Reading a nanobody interface on a bacterial cupin

The starting design is a nanobody of 119 residues, modelled with all three of its binding loops, CDR1 to CDR3, against a bacterial cupin type-2 domain-containing protein.

Target sequence: MKQAINSTGTPMYLTNESEHDYRFGEYGPKYLTKGPRVHFGIVVITPGEAHPCHKHKTQEESFLVLEGECAVYVDGERVLIKQGDYLRCEPGESHLFRNESDKDFKSVFVKAPYSAEKDSVYIDWQPGQPFFKEE

Starting design: QVQLVESGGGMVQPGGSLRLSCAASGFTLSSYLMSWVRRAPGKGPEWVSYIFPGGGRTLYADSVKGRFTISRDNAKNTLYLQMNSLKPEDTALYYCARVNWDSPDIDYWGQGTQVTVSS

Computed backbone of the complex, before any changes:
């Protein structure tokens, strides 16, 4: 089903992830909904790939790992997350995801609250560099 | 300040080759999703290729697969596009861009370099 519910007043929204395309074909992010109160999506990161380091100005971003594992560098500190793990990054906490494994990593991601405008700020940092948090 | 400067464009006959360069300053090129984007006469921007941060995985638009190669030299902080088997439809202004990973929004563009393919 390509569209489950019209937008004119039904409080329920039903969709299937298969109705939404990943940004890079078979990997990267896809959004199941943008709004009204959160961004909710699924991300796939393939072996050796990384999402650049970034933070959100006003949004928290949380993750529930569906498949595989991924290294996450939160303000420069490495944490390994795996299937079933929940991770929440607060506004201002930078994070870089790097799939250091040999299998795909798949996770739900949620950004809250909803922002119509870009809330992310990229940080020019990579693992192995010293991390200094700006005030 | 972030700056992107493209070069290497020119006129070439169909079947020919060109290599474009993009000198980046103000940021570490390998930390970001980088792209070549082109704008043909009378058309909107069309992404051509991506090179991903870290390991440098690449992705190509179907129209250029097998003919174009994106690469980078981290020591020179420079992005490249090798264009082979050029066709008249490749005629466009080519831009180096730093692109968001989450959406196709472009953070920074260069000035562009013109590629013209004609007999």
């Amino acid at each position: 089903m390509k569209q489950a519910i019209n937008s004119t007043g039904t409080p329920m929204y039903l969709t299937n992830e298969s109705e939404h395309d990943y940004r890079f074909g078979e990997y990267g992010p896809k959004y199941l909904t943008k709004g009204p109160r959160v961004h909710f999506g699924i991300v796939v990161i393939t072996p050796g790939e990384a999402h650049p380091c970034h933070k959100h100005k006003t949004q928290e971003e949380s993750f529930l790992v569906l498949e595989g594992e991924c290294a996450v560098y939160v303000d420069g500190e490495r944490v390994l997350i795996k299937q079933g793990d929940y991770l929440r990054c607060e506004p201002g906490e930078s994070h870089l995801f790097r799939n250091e494994s040999d299998k795909d990593f798949k996770s739900v991601f949620v950004k809250a609250p909803y922002s119509a405008e870009k809330d992310s700020v990229y940080i020019d940092w990579q693992p192995g560099q010293p991390f200094f948090k700006e005030e | 300040q972030v700056q992107l400067v493209e070069s290497g464009g020119g006129m070439v006959q169909p079947g020919g080759s060109l290599r474009l360069s993009c000198a980046a300053s103000g940021f570490t090129l390998s930390s970001y999703l980088m792209s070549w984007v082109r704008r043909a006469p009378g058309k909107g921007p069309e992404w051509v290729s991506y090179i991903f941060p870290g390991g440098g995985r690449t992705l190509y638009a179907d129209s250029v697969k097998g003919r174009f190669t994106i690469s980078r030299d981290n020591a020179k902080n420079t992005l490249y596009l090798q264009m082979n088997s050029l066709k008249p439809e490749d005629t466009a202004l080519y831009y180096c861009a730093r692109v968001n990973w989450d959406s196709p929004d472009i953070d920074y563009w260069g000035q562009g370099t013109q590629v013209t393919v004609s007999s």

Residues are numbered sequentially along each chain, not by an antibody scheme. Every structure and binding effect here is computed, and none is measured.

In CDR1, the binder's T28, S30, S31 and Y32 lie along the target's Y122, D124 and Q126. The binder's L33, Y50, F52 and L59 gather around target F24, while its R57 reaches target Y27 and T46. In CDR3, W101 rests against target F24, G28, P29, V43, H51 and P52, and D107 forms a salt bridge with target K118. Each step mutates the working design, the best sequence so far, and is judged against it.

Step 1 changes S to N at position 31, in CDR1, and gives a predicted gain. Serine hydrogen bonds to target Q126. Asparagine still lies against that residue but bonds to target D124, and the binder's Y50 picks up a hydrogen bond to target R23. The longer amide may reach this polar patch more easily. N31 joins the working design.

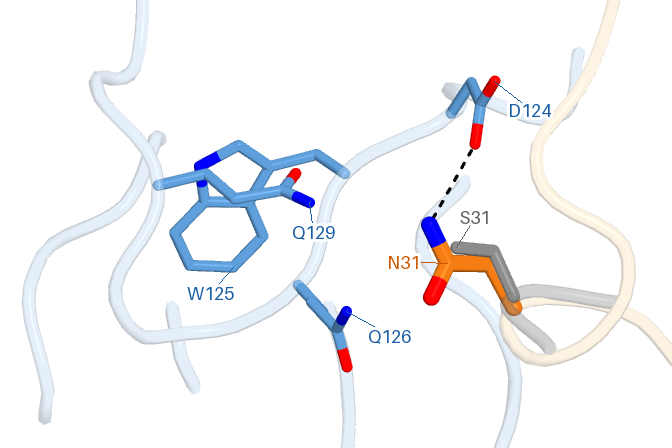
S to N at position 31, with the old side chain gray, the new one orange, and target D124, W125, Q126 and Q129 blue. These views use one predicted model apiece and draw its polar contacts as dashes; the text follows the consensus of the predictions, so the two can differ.

Step 2 changes L to V at position 59, in CDR2, and predicted binding is reduced. Leucine sits against the ring of target F24, whereas valine only grazes target Y27. Both are hydrophobic, so the likely problem is valine's shorter reach. L59 stays.

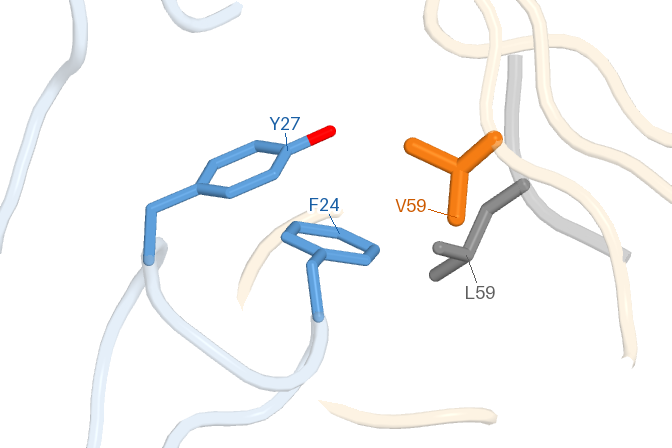
L to V at position 59, beside target F24 and Y27.

In step 3, R to Y at position 57 in CDR2 brings a predicted loss. Tyrosine keeps contact with target Y27 and engages target E49, but gives up arginine's hydrogen bonds to target Y27 and T46. New backbone bonds from CDR2 to target E49 apparently do not compensate, and R57 is retained.

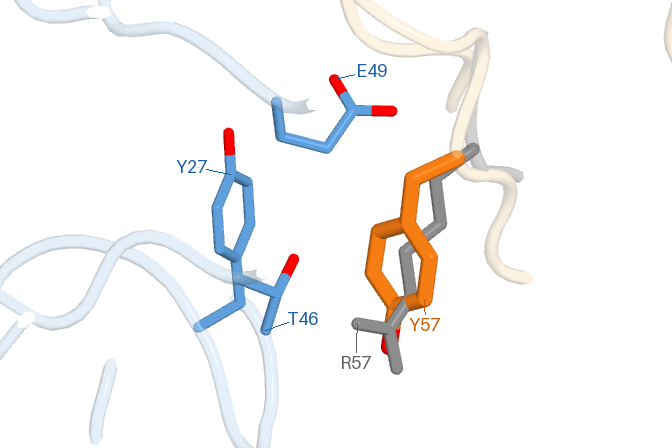
R to Y at position 57, with target Y27, T46 and E49.

Step 4 combines F to Y at position 52, N to W at position 100 and P to M at position 104, for a large predicted loss. Beforehand, F52 in CDR2 lies against target F24 and Y27, and N100 in CDR3 bonds to target R23 and K118. The mutant cannot be placed reliably on the target, so contacts cannot explain the loss. All three mutations are dropped.

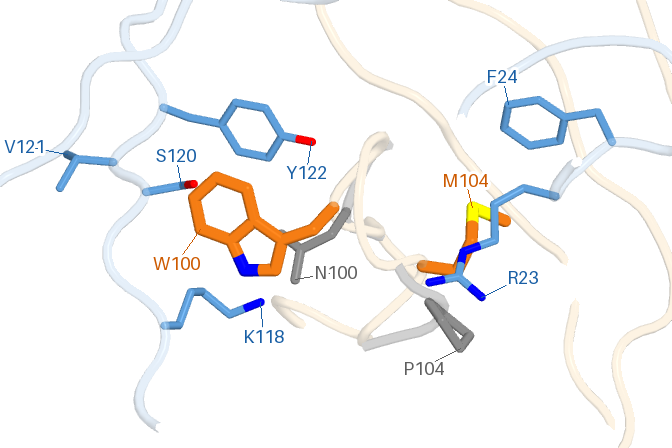
N to W at position 100 and P to M at position 104, near target R23, F24, K118 and Y122.

Step 5 makes N to S at position 31, Y to N at position 50 and D to L at position 102, and predicted binding is greatly reduced. In the working design, Y50 contacts target R23 and F24, while D102 in CDR3 bonds to target H51 and pairs with target K111. Removing both an aromatic ring and a charge could be costly, but the mutant has no dependable modelled position to confirm this. It is set aside.

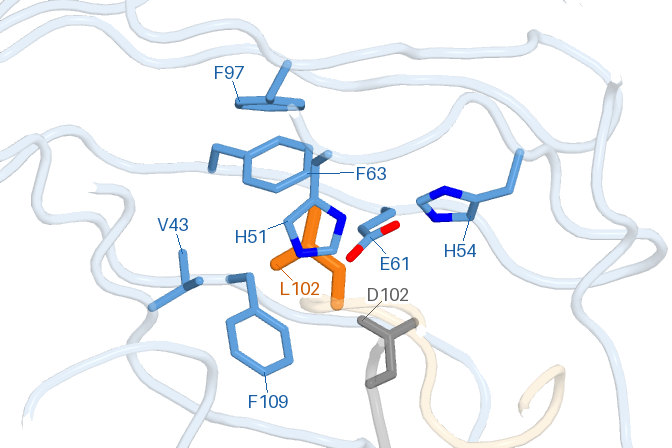
D to L at position 102, among target residues including V43, H51, H54 and E61.

With step 6, T to I at position 28 in CDR1, predicted binding is about the same. The backbone hydrogen bond to target D124 survives, and simple packing replaces the bond from threonine's hydroxyl. This suggests that the hydroxyl contributes little. The working design keeps T28.

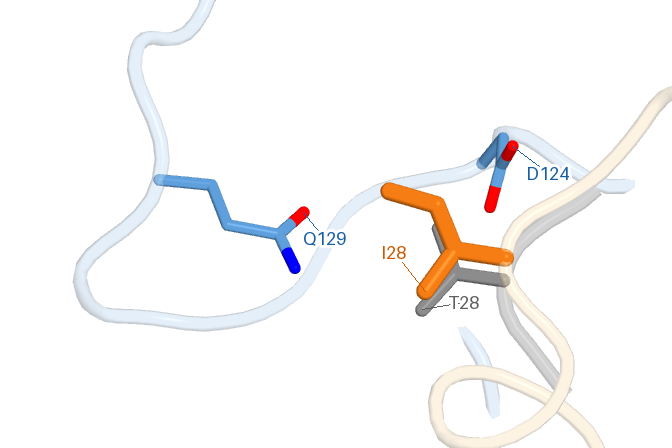
T to I at position 28, beside target D124 and Q129.

Step 7 pairs G to K at position 26 with P to L at position 104, and a large predicted loss follows. Position 26, in CDR1, makes no lasting target contact either way. In CDR3, proline only brushes target R23, while leucine presses against target R23 and F24. Meanwhile the binder's Y50, N100 and W101 lose their hydrogen bonds to that arginine. Leucine may disturb the loop, although its effect is not isolated. Neither mutation is kept.

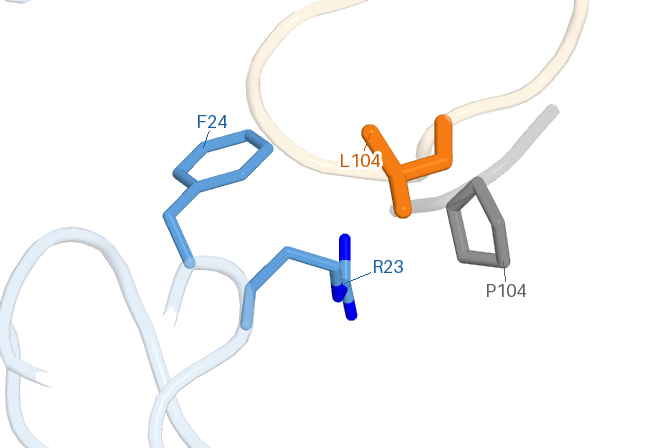
P to L at position 104, with target R23 and F24.

In step 8, R to Y at position 57, N to K at position 100 and D to A at position 107 sharply reduce predicted binding. Tyrosine again forfeits the bonds to target Y27 and T46. Target K118 loses both its hydrogen bond from the binder's N100 and its salt bridge with the binder's D107. A new positive charge near that lysine is plausibly unwelcome too, but the blame cannot be divided. The set is discarded.

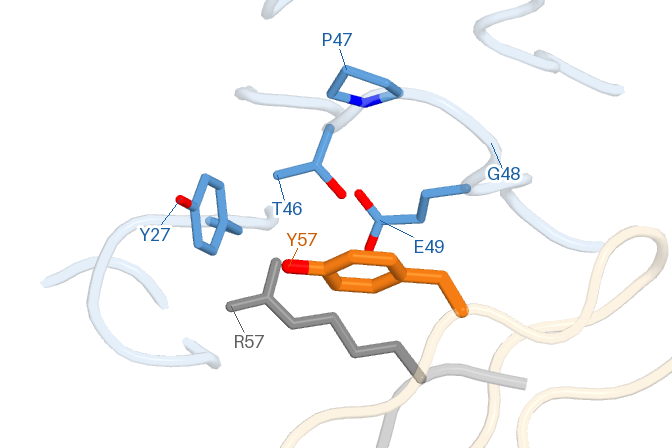
R to Y at position 57, alongside target Y27 and T46 through E49.

Step 9, P to Q at position 104, gives a predicted loss. Like proline, glutamine hardly meets target R23, yet hydrogen bonds disappear between binder Y50 and target R23, and between binder D102 and target H51. Proline restricts the backbone, so its value may lie in shaping CDR3 for other residues to use. P104 remains.

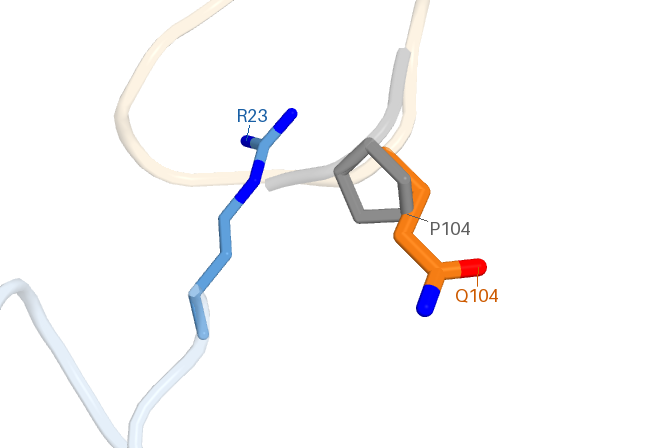
P to Q at position 104, next to target R23.

Step 10 tries P to W at position 104, and predicted binding falls steeply. Tryptophan adds packing against target R23 and F24, but the binder's W101 loses touch with target G28, and its D102 trades the bond to target H51 for others. Added contact here seems to come at the expense of how the loop sits. Proline is kept.

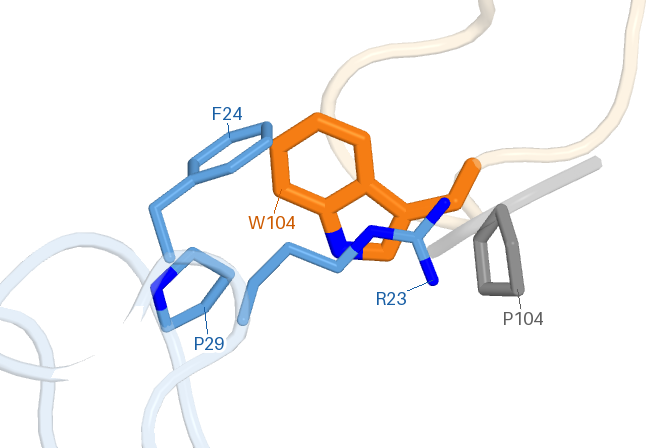
P to W at position 104, with target R23, F24 and P29.

Step 11 changes P to I at position 53 and G to N at position 55, both in CDR2, and predicted binding is improved. Proline contacts target P52, while isoleucine covers target A50 as well. Asparagine, like glycine, only skims target G48, and the binder's R57 exchanges its hydrogen bond to target Y27 for a salt bridge with target E49. Broader hydrophobic contact is a plausible cause, though neither mutation is tested alone. Both enter the working design.

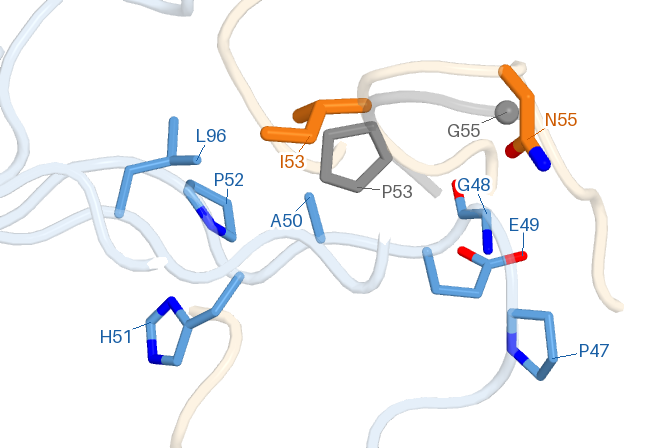
P to I at position 53 and G to N at position 55, near target G48, E49, A50 and P52.

In step 12, I to L at position 53, G to I at position 54 and V to L at position 99 leave predicted binding essentially unchanged. L53 covers the same target A50 and P52, I54 adds packing against target R98 and Q126, and position 99 in CDR3 stays at the fringe of target R23. The extra contact brings no evident net benefit, so none is carried forward.

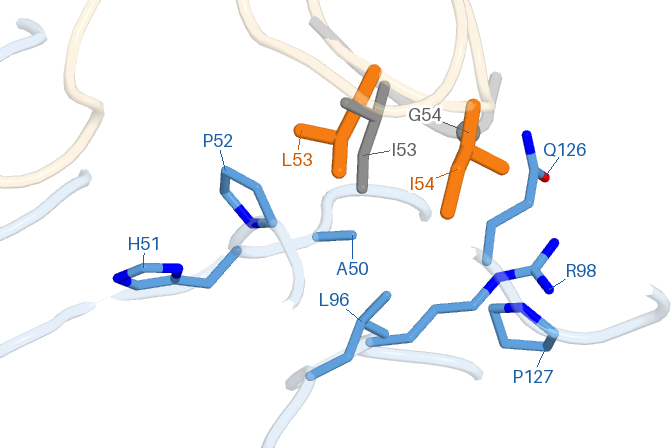
I to L at position 53 and G to I at position 54, near target A50, P52, R98 and Q126.

Step 13 makes Y to F at position 32 and F to S at position 52, with little change in predicted binding. In CDR1, F32 preserves the ring contacts with target Y122 and D124 but lacks the hydroxyl that bonds to the latter's backbone. S52 swaps packing against target F24 and Y27 for a hydrogen bond to target E49. These effects may be small or may cancel, and the pair is not adopted.

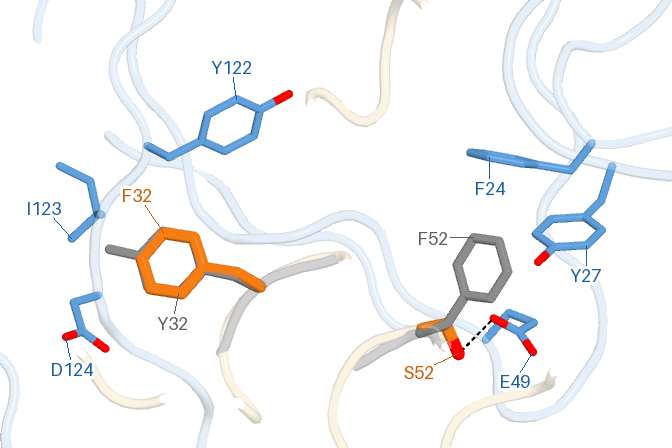
Y to F at position 32 and F to S at position 52, with target F24, Y27, E49, Y122 and D124.

Step 14 combines I to P at position 53, N to W at position 100 and P to D at position 104, and the result is a predicted loss. W100 spreads over target K118 and S120 through Y122, and D104 forms a salt bridge with target R23. However, position 53 no longer reaches target A50, and the binder's D107 loses its pairing with target K118. Those costs, or the removal of P104, may outweigh the new contacts. The working design stands.

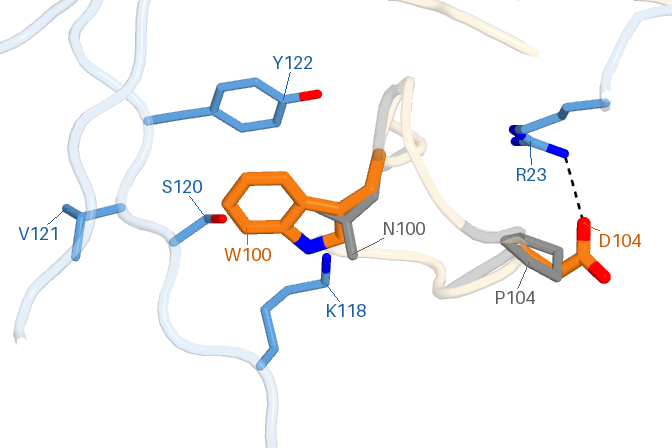
N to W at position 100 and P to D at position 104, near target R23, K118 and Y122.

In step 15, Y to D at position 32 and L to P at position 59 produce a large predicted loss. Aspartate removes the ring lying on target Y122 and puts a negative charge beside target D124, while proline abandons target F24. Charge repulsion and lost packing probably both contribute, and neither mutation is retained.

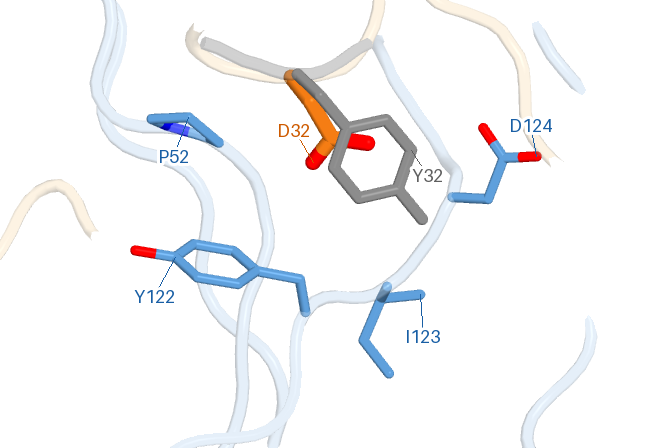
Y to D at position 32, with target P52, Y122, I123 and D124.

Step 16 brings Y to F at position 32, R to Q at position 57 and N to D at position 100, for a predicted gain. F32 keeps the ring packing. Q57 holds the hydrogen bond to target T46 while releasing target Y27 and E49. D100 turns a hydrogen bond with target K118 into a salt bridge and adds a bond to target Y122. Charge pairing is an attractive explanation, but the credit belongs to the group, and all three are carried forward.

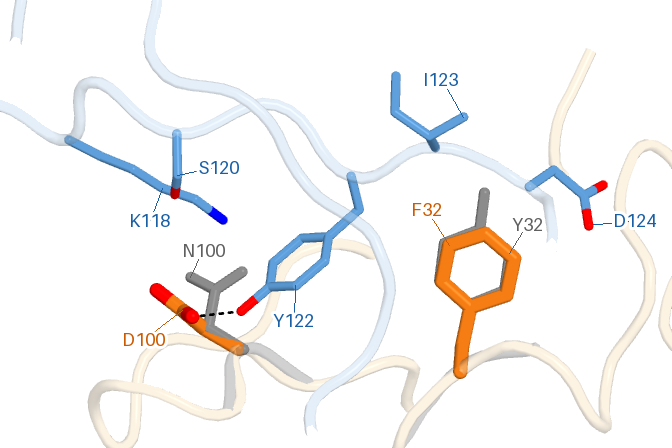
N to D at position 100 and Y to F at position 32, near target K118, Y122 and D124.

Step 17, S to T at position 103 in CDR3, leaves predicted binding about level. Either residue bonds to target R23 through its backbone, which probably explains why an added methyl group matters little. S103 stays.

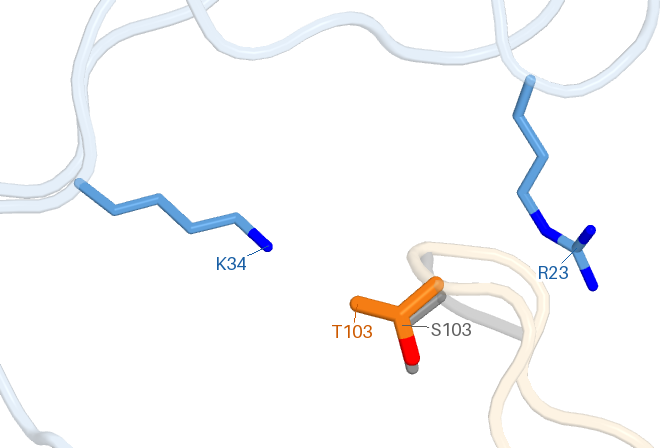
S to T at position 103, beside target R23 and K34.

Step 18 changes T to A at position 28, and predicted binding is effectively unchanged. Alanine loses the side-chain hydrogen bond to target D124 but keeps the backbone one. As with isoleucine, the main chain appears to supply what matters here. T28 is retained.

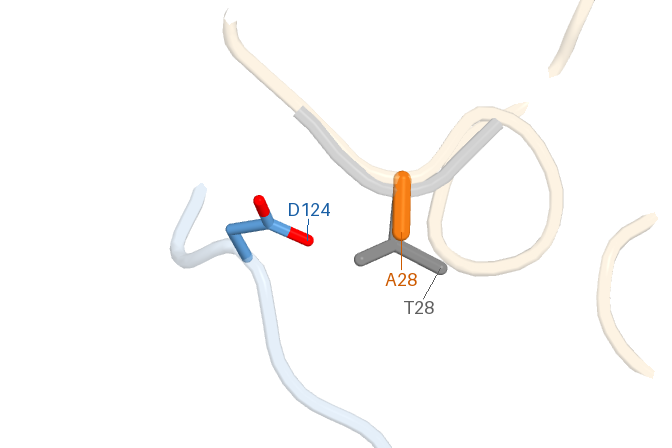
T to A at position 28, next to target D124.

The best design overall is the working design from step 16, which differs from the start by N31, F32, I53, N55, Q57 and D100. Its predicted binding is greatly improved over the start, and its interface is modelled with confidence.

Final design: QVQLVESGGGMVQPGGSLRLSCAASGFTLSNFLMSWVRRAPGKGPEWVSYIFIGNGQTLYADSVKGRFTISRDNAKNTLYLQMNSLKPEDTALYYCARVDWDSPDIDYWGQGTQVTVSS

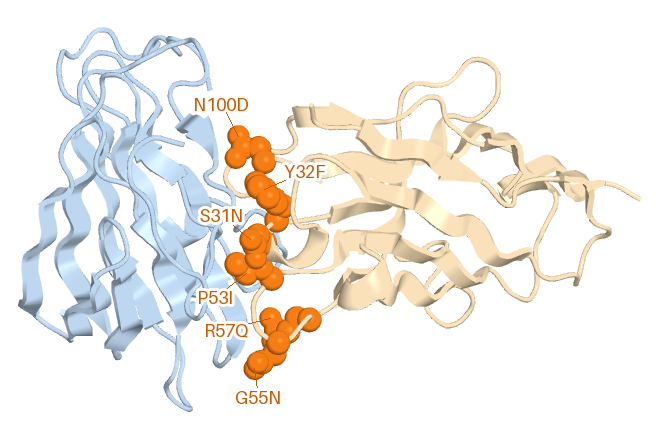
The whole final complex, with the target pale blue, the binder pale orange and side chains that differ from the start as orange spheres.

Against this target, the predictions favor a hydrophobic center with well-matched polar edges. The binder's W101, never mutated here, makes broad contact, and its L33, Y50, F52 and L59 surround target F24. Leucine is preferred to valine at position 59, while position 52 appears more tolerant. Position 32 suits an aromatic ring against target Y122, and position 53 suits isoleucine or leucine over target A50 and P52, although both lessons come from combined mutations.

At the edges, the favored binder has asparagine at position 31 facing target D124 and Q126, a hydrogen-bonding side chain at 57 for target T46, aspartates at 100 and 107 for target K118, and another at 102 for target H51. Positions 28 and 103 seem to act mainly through their backbones. The predictions argue for keeping proline at 104, since every variant replacing it fares worse, even when it adds contacts. More tentatively, they warn against a negative charge at 32, a positive or bulky residue at 100, and removal of the acids at 102 and 107.